The target was L-ribulose-5-phosphate 3-epimerase from Caudoviricetes: MEIKEFIFINKSKINARLENALNSLDFHYNVNDVYKINKSHFRTIRNVGNYTIDLFFKLREEMPKEKTDSVVDYVVNQFKERSKRGIEKYGTTLQENNTDDFLQHFKEELMDAILYIQKLQSMKK

The starting binder was an antibody Fv: VH: QVQLVQSGAEVKKPGASVKVSCKASGYTFTEYILNWVRQAPGQGLEWMGLIAPDLGKTNYAQKLQGRVTMTTDTSTSTAYMELRSLRSDDTAVYYCAREDDLGFFDYWGQGTLVTVSS VL: DIQMTQSPSSLSASVGDRVTITCKASQNIYSYVGWYQQKPGKAPKRLIYSASTLSSGVPSRFSGSGSGTEFTLTISNLQPEDFATYYCQQIHSYPWTFGQGTKLEIK

Predicted complex (target, then binder):
């Protein structure tokens, strides 16, 4: 969950001190996922004491556990399987592959997805 | 068994610097924040600052800003506090202390006496 | 800065007595208070955290109470090993601050 989303959801419970602290973490640590924030991140902010830190972690713990969408889980697993097969077949990860045109590759995948949707729509009776 | 073992006593002249070490054992060094606290003879406790070993980031008491540097060596699980431009009123016992998960100081080093005299 | 004011500065008591040490904060600090015992030549030892929670290994004759701005440390059935200096500490907001200490002496 992104910091901006967390602030929006908790706007009525969060004070200006915590909001400002969270926004400054994005600038200083390039941390945008609230679940990767730890206590040490806040320790660098001079006007943030344990009250404000504890407020953040209380609000994070009170967030509804993410209800997993089975469709989303299926797609996430498909991405993991594609990465695994790519490593097995080509011996490289996406991060290490600097020879592919990833923008063009992504465009082609989107075009394929649109074609599949069009075919499915044409099959409705 | 968490243990914080500090370097030995030091005698310094005004204008010099001192660097006190605090070697940690019995826990994962990078998971806990370390604080430095000093105590002048016959006096109370004064917070000097802290260091987060995982980030190498510090927060110093405003009174000491510009004279103090806190560092860590994660490969040896050791924290350091350097105080520069020493004055006679810097004579004190210097302690390192570990924060628990709630922020209270659960373990303290044995203390390092630093005496500043001409 | 949050000022922590302890009272009394010192007191004398006998073995078996009940003593109370008070710490007053200059603003609401909820329960962000710890209590420490220090014997001469030794590092402080934590007795109480979060105003009232007893640290592991600390005898039950020690207790803490209070919230907001006023906090107390109570020692019942005072023992010879309890003669020491006691400090309160706030960790609500930077800088962390301590009370000036209360020296407990044997009568």
């Amino acid at each position: 969950m992104e910091i901006k989303e967390f602030i929006f959801i908790n706007k009525s419970k969060i004070n200006a001190r915590l909001e400002n602290a969270l926004n400054s973490l994005d600038f200083h640590y390039n941390v945008n996922d609230v679940y990767k924030i730890n206590k040490s991140h806040f320790r660098t902010i001079r006007n943030v004491g344990n009250y404000t830190i504890d407020l953040f972690f209380k609000l994070r713990e009170e967030m509804p556990k993410e209800k997993t969408d089975s469709v989303v889980d299926y797609v996430v697993n498909q991405f993991k399987e594609r990465s695994k097969r790519g490593i097995e077949k080509y011996g490289t990860t996406l991060q290490e592959n600097n020879t592919d045109d990833f923008l063009q590759h992504f465009k082609e995948e989107l075009m394929d997805a649109i074609l599949y949707i069009q075919k499915l729509q044409s099959m409705k009776k | 068994q968490v243990q914080l073992v500090q370097s030995g006593a030091e005698v310094k002249k005004p204008g010099a610097s001192v660097k006190v070490s605090c070697k940690a054992s019995g826990y994962t060094f990078t998971e806990y924040i370390l604080n430095w606290v000093r105590q002048a003879p016959g006096q109370g406790l004064e917070w000097m600052g802290l260091i987060a070993p995982d980030l190498g980031k510090t927060n110093y008491a405003q009174k000491l800003q510009g004279r103090v540097t806190m560092t860590t060596d994660t490969s040896t699980s050791t924290a350091y506090m350097e105080l520069r431009s020493l004055r006679s009123d810097d004579t004190a016992v210097y302690y390192c202390a570990r924060e628990d998960d709630l922020g209270f100081f659960d373990y303290w080093g044995q203390g390092t006496l630093v005496t500043v005299s001409s | 800065d949050i000022q922590m004011t302890q009272s009394p500065s010192s007191l004398s008591a006998s073995v078996g007595d009940r003593v109370t040490i008070t710490c007053k904060a200059s603003q609401n600090i909820y329960s962000y208070v710890g209590w420490y015992q220090q014997k001469p030549g030794k590092a402080p030892k934590r007795l109480i955290y979060s105003a009232s929670t007893l640290s592991s290994g600390v005898p039950s004759r020690f207790s803490g109470s209070g919230s907001g701005t006023e906090f107390t440390l109570t020692i019942s059935n005072l023992q010879p090993e309890d003669f020491a200096t006691y400090y309160c500490q706030q960790i609500h907001s930077y800088p962390w601050t301590f009370g000036q200490g209360t020296k407990l002496e044997i009568k």

The site ran across helices and loops, from the target's K39, S40 and R43, facing the heavy chain, to N50, Y51 and D54, facing the light. I'll label binder residues heavy or light, numbered sequentially along each chain, and leave target residues unlabelled. Every structure and every verdict on binding came from computation, not measurement. Each mutant was compared with its parent, the best design so far.

We began with heavy D54T and heavy E99P, whose predicted effect on affinity was detrimental. Heavy D54 had hydrogen-bonded to S40, and heavy E99 had formed a salt bridge with R43. The mutant could not be placed reliably, but proline cannot supply that charge pairing.

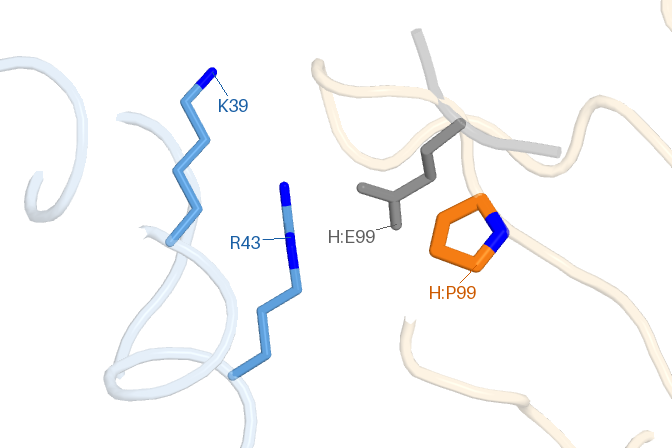
Heavy E99P near K39 and R43, with the old side chain gray, the new orange and target residues blue. Throughout, dashed lines are the polar contacts of just the one model drawn; the description keeps to bonds found in a majority of the models.

The binder bearing light Y30R and light Y94F was predicted to stick about as well as the parent. The arginine still lay against Y51, while the phenylalanine kept V48 and added R43. Apparently neither tyrosine hydroxyl was essential.

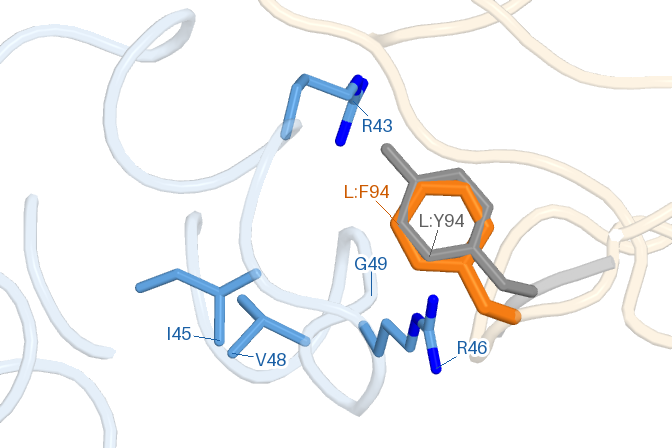
Light Y94F near R43 and V48.

With light Y30W and light W96Y applied, modelled binding was roughly maintained. The old rings had rested on Y51 and on G49 and N50, respectively. Where the new rings sat was uncertain.

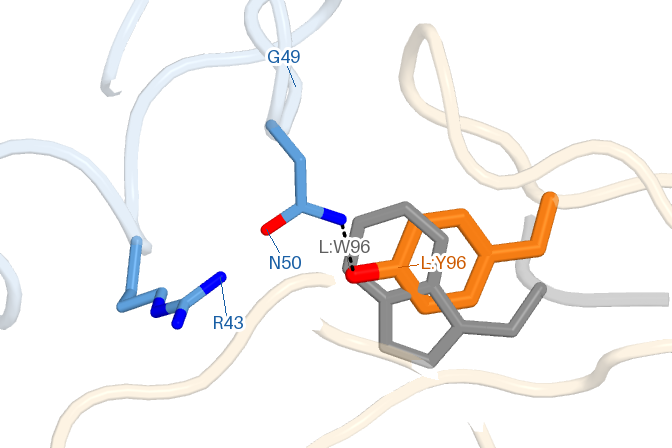
Light W96Y near R43, G49 and N50.

From light Y30F and light H92N, little effect on affinity was expected. Phenylalanine still met Y51. Asparagine gave up the histidine's Y51 contacts but preserved the backbone hydrogen bond to N50.

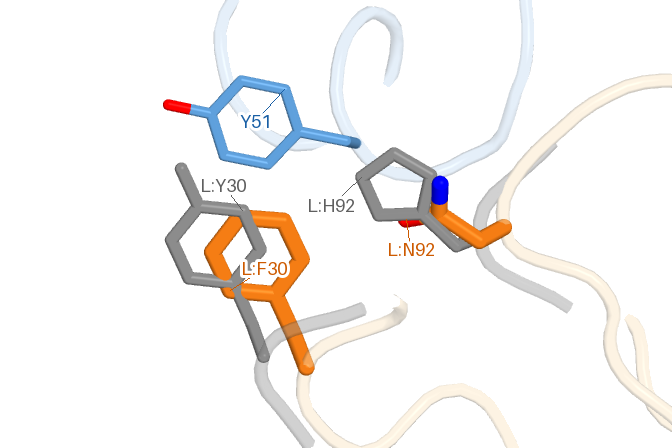
Light H92N and light Y30F beside Y51.

The mutant bearing heavy E99Q, heavy L102Q, light Y30M and light Y32E was predicted to bind worse than the parent. No dependable structure emerged. Neutralizing R43's salt-bridge partner may have hurt, as may putting an acid where light Y32 had hydrogen-bonded to the acidic D54.

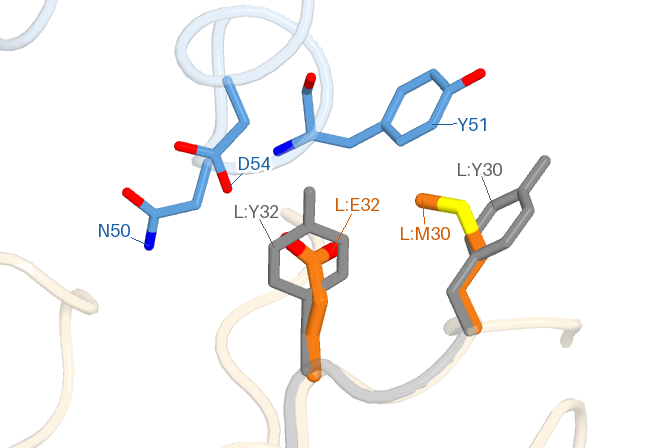
Light Y32E and light Y30M, overlaid on the parent's pose near N50, Y51 and D54.

With heavy G103S and light H92Q, predicted binding was enhanced. In CDR-H3, glycine had only grazed the target, whereas serine hydrogen-bonded to R43 and N50. In CDR-L3, glutamine lost the histidine's packing on Y51 but bonded to the backbones of N50 and Y51. The added polar contacts plausibly helped, and this mutant became the parent.

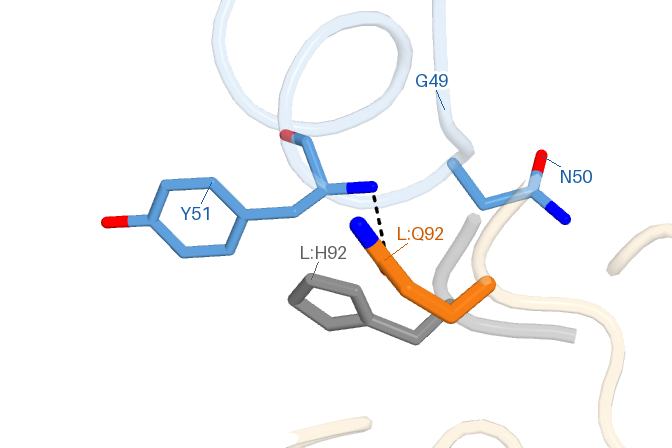
Light H92Q near G49, N50 and Y51.

For heavy D100E and light Y94G, the computed effect on affinity was beneficial. Neither new residue held a steady contact, although the tyrosine had by then been bonding to R43's backbone. Heavy S103 also lost its R43 bond, but heavy L102 settled against K39, R43 and I53, suggesting an indirect gain. Both substitutions were carried forward.

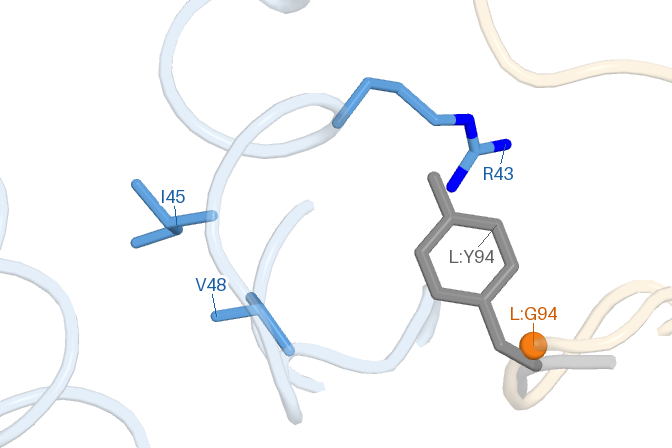
Light Y94G near R43, I45 and V48.

The binder bearing heavy Y32T, heavy K57H, heavy L102E and light Y32K was predicted to stick far worse than the parent. Its placement was unresolved. Three packing residues had been replaced at once: heavy K57 on Y29 and T44, heavy L102 on K39, R43 and I53, and light Y32 on N50, Y51 and D54.

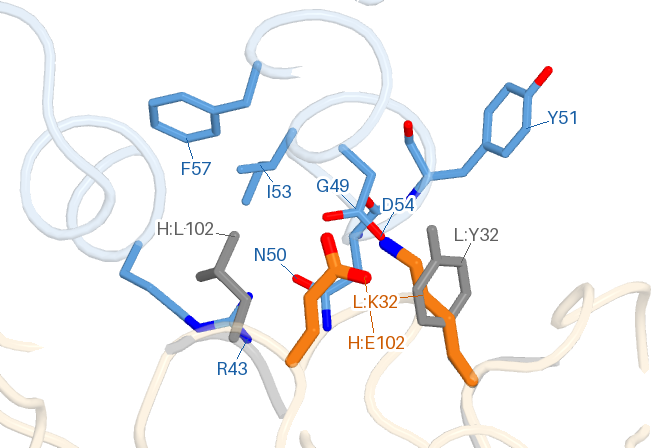
Heavy L102E and light Y32K, overlaid on the parent's pose near R43, N50, Y51, I53 and D54.

With heavy L50E and heavy N59D in CDR-H2, modelled binding was reduced. The glutamate turned a glancing contact with R43 into a salt bridge, but the aspartate lost the bond to R43's backbone, perhaps because it lacks asparagine's hydrogen-bond donor. Some packing on Y29, K39 and S40 also disappeared.

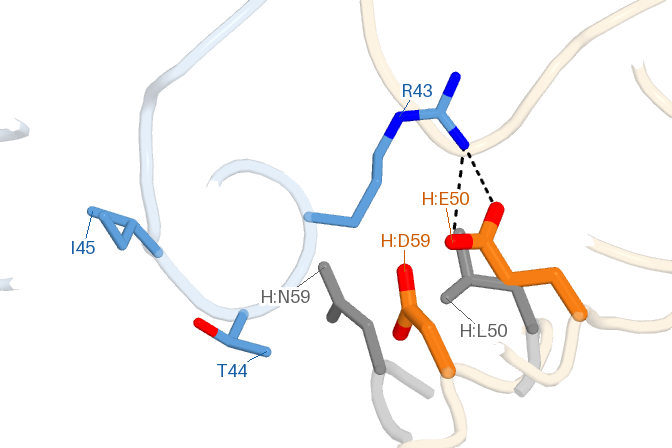
Heavy N59D and heavy L50E near R43, T44 and I45.

For heavy I33V and light Y32R, the predicted effect on affinity was strongly detrimental. The isoleucine had leaned on K39 and R43. Arginine might have paired with D54 in the tyrosine's place, but no trustworthy pose supported that idea.

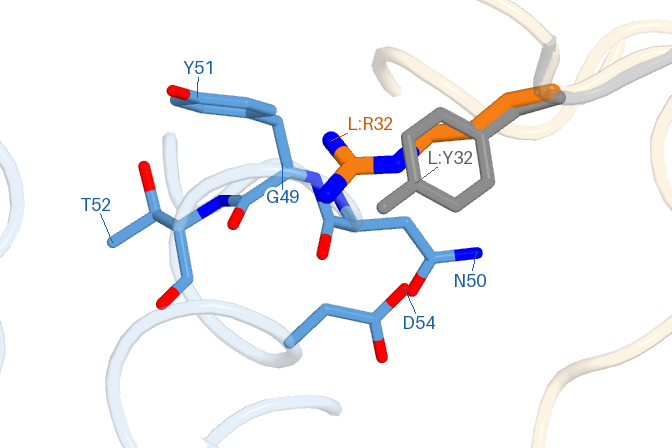
Light Y32R, overlaid on the parent's pose near N50, Y51 and D54.

The mutant bearing heavy T58G and light W96Y was predicted to bind better, and became the parent. Heavy position 58 only brushed T44 before and after. The tyrosine kept tryptophan's packing on R43 and added a hydrogen bond, while heavy L55 reached Y29. Light W96Y had earlier appeared in a neutral pair, so any benefit may have depended on its surroundings.

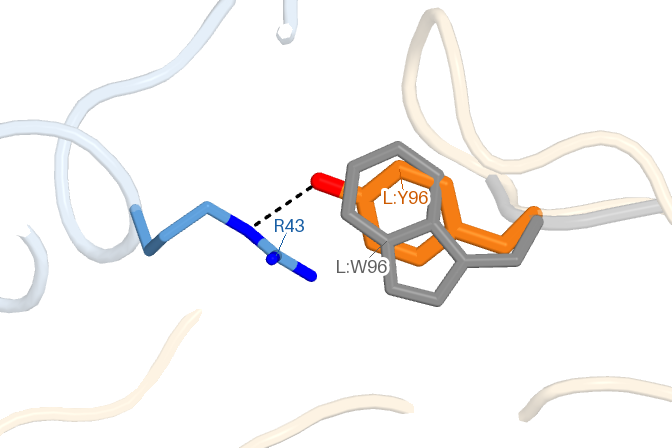
Light W96Y beside R43.

With heavy A52S, heavy L102Y, light Y30T and light S52N, computed binding was sharply reduced. The complex was too uncertain to interpret. Tyrosine may have been too bulky for the leucine's place against K39, R43 and I53, and threonine too short to reach Y51.

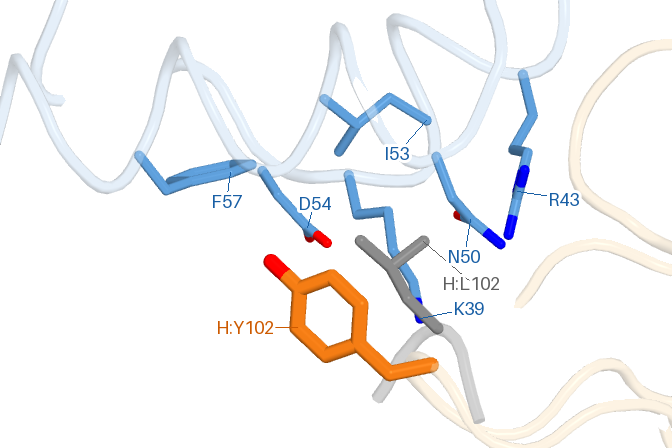
Heavy L102Y near K39, R43 and I53.

For heavy L55I, heavy E100D, light V33F and light G94Q, the expected effect on affinity was beneficial. Isoleucine, branching nearer the backbone, added T44 to leucine's contacts with Y29, S40 and H41. Glutamine bonded to R43's backbone, where glycine had offered nothing steady. The other two new residues made no lasting target contact. All four were kept, restoring the original heavy D100.

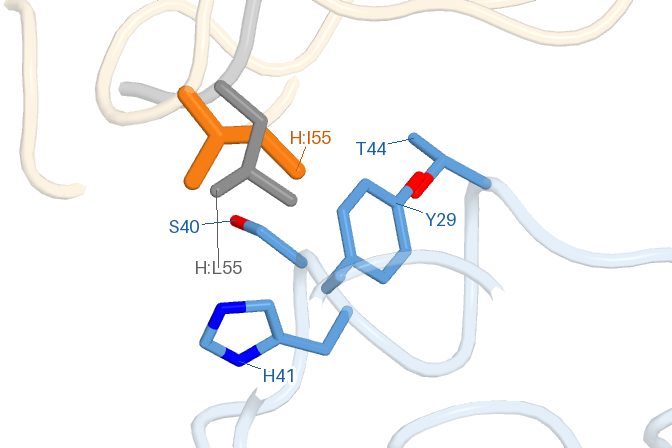
Heavy L55I near Y29, S40, H41 and T44.

The binder bearing heavy G58Y and light Y32T was predicted to stick far worse than the parent. The new tyrosine merely skimmed T44, while nearby heavy I55 lost Y29 and T44. The small threonine retained only N50, surrendering the ring's packing on Y51 and D54 and its hydrogen bond to D54.

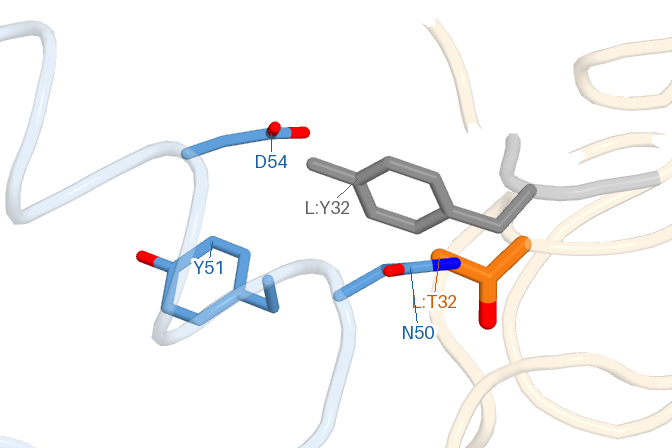
Light Y32T near N50, Y51 and D54.

With heavy D101E and heavy S103N, modelled binding was about maintained, and the parent stayed. Asparagine bonded to K39, R43 and N50, where serine had bonded only to R43. However, heavy position 101 lost its backbone bond to K39, so gains and losses possibly cancelled.

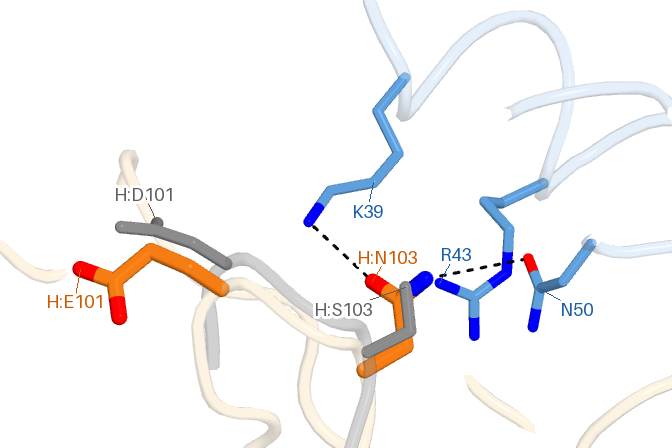
Heavy S103N and heavy D101E near K39, R43 and N50.

For light Y30W and light Y32V, the predicted effect on affinity was severely detrimental. Tryptophan still covered Y51, but valine scarcely reached N50 and Y51 and lost D54 altogether. Since light Y30W had been tolerated in an earlier pair, valine was the likelier cause.

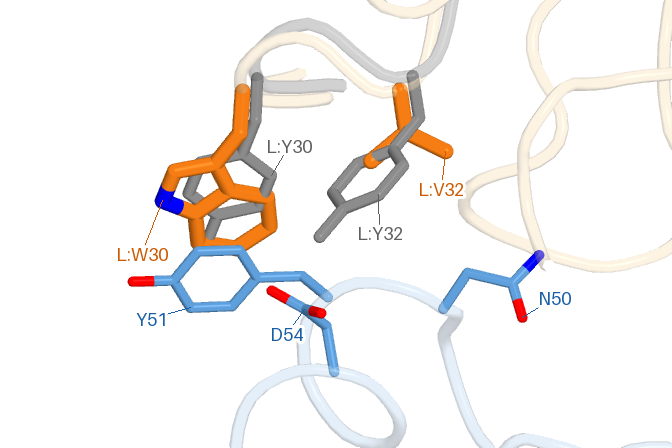
Light Y32V and light Y30W near N50, Y51 and D54.

The mutant bearing heavy D54N, light Y30V, light T53K and light Q92Y was predicted to bind far worse than the parent. Asparagine kept the bond to S40 but lost N38, valine lost Y51, and lysine found no steady partner. Tyrosine exchanged glutamine's bond to Y51's backbone for packing, and light Y96 lost its R43 bond. These losses could not be weighed separately.

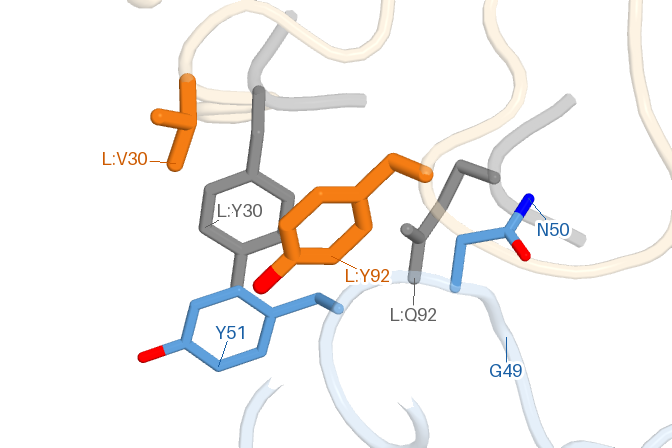
Light Q92Y and light Y30V near G49, N50 and Y51.

The best design therefore carried heavy L55I, T58G and G103S, with light V33F, H92Q, Y94Q and W96Y. Its predicted binding was far better than the starting binder's, though confidence in its interface was moderate.

Its sequence was: VH: QVQLVQSGAEVKKPGASVKVSCKASGYTFTEYILNWVRQAPGQGLEWMGLIAPDIGKGNYAQKLQGRVTMTTDTSTSTAYMELRSLRSDDTAVYYCAREDDLSFFDYWGQGTLVTVSS VL: DIQMTQSPSSLSASVGDRVTITCKASQNIYSYFGWYQQKPGKAPKRLIYSASTLSSGVPSRFSGSGSGTEFTLTISNLQPEDFATYYCQQIQSQPYTFGQGTKLEIK

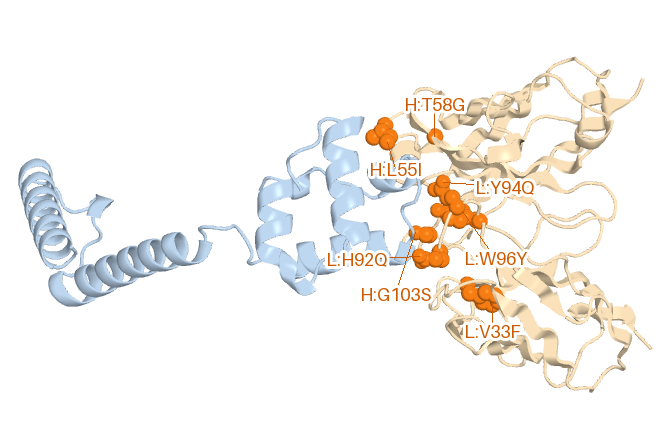
The final complex, with the target pale blue, the binder pale orange and side chains differing from the start as orange spheres.

So what did this target want? Around R43, the predictions favored an acid at heavy 99, aliphatic packing from heavy I33 and heavy L50, and neutral hydrogen-bonding partners at heavy 59, heavy 103, light 94 and light 96. Around S40, they favored aspartate at heavy 54 and a branched hydrophobe at heavy 55. Along N50, Y51 and D54, they favored glutamine at light 92, a side chain large enough to reach Y51 at light 30, and above all tyrosine at light 32, offering both a ring and a hydroxyl.

Because substitutions came in groups, these preferences remained inferences. Still, the predictions argued against removing the charge of heavy E99, making heavy 50 and heavy 59 both acidic, or putting polar or bulky residues in place of heavy L102. Most consistently, every mutant that replaced light Y32 was predicted to bind worse.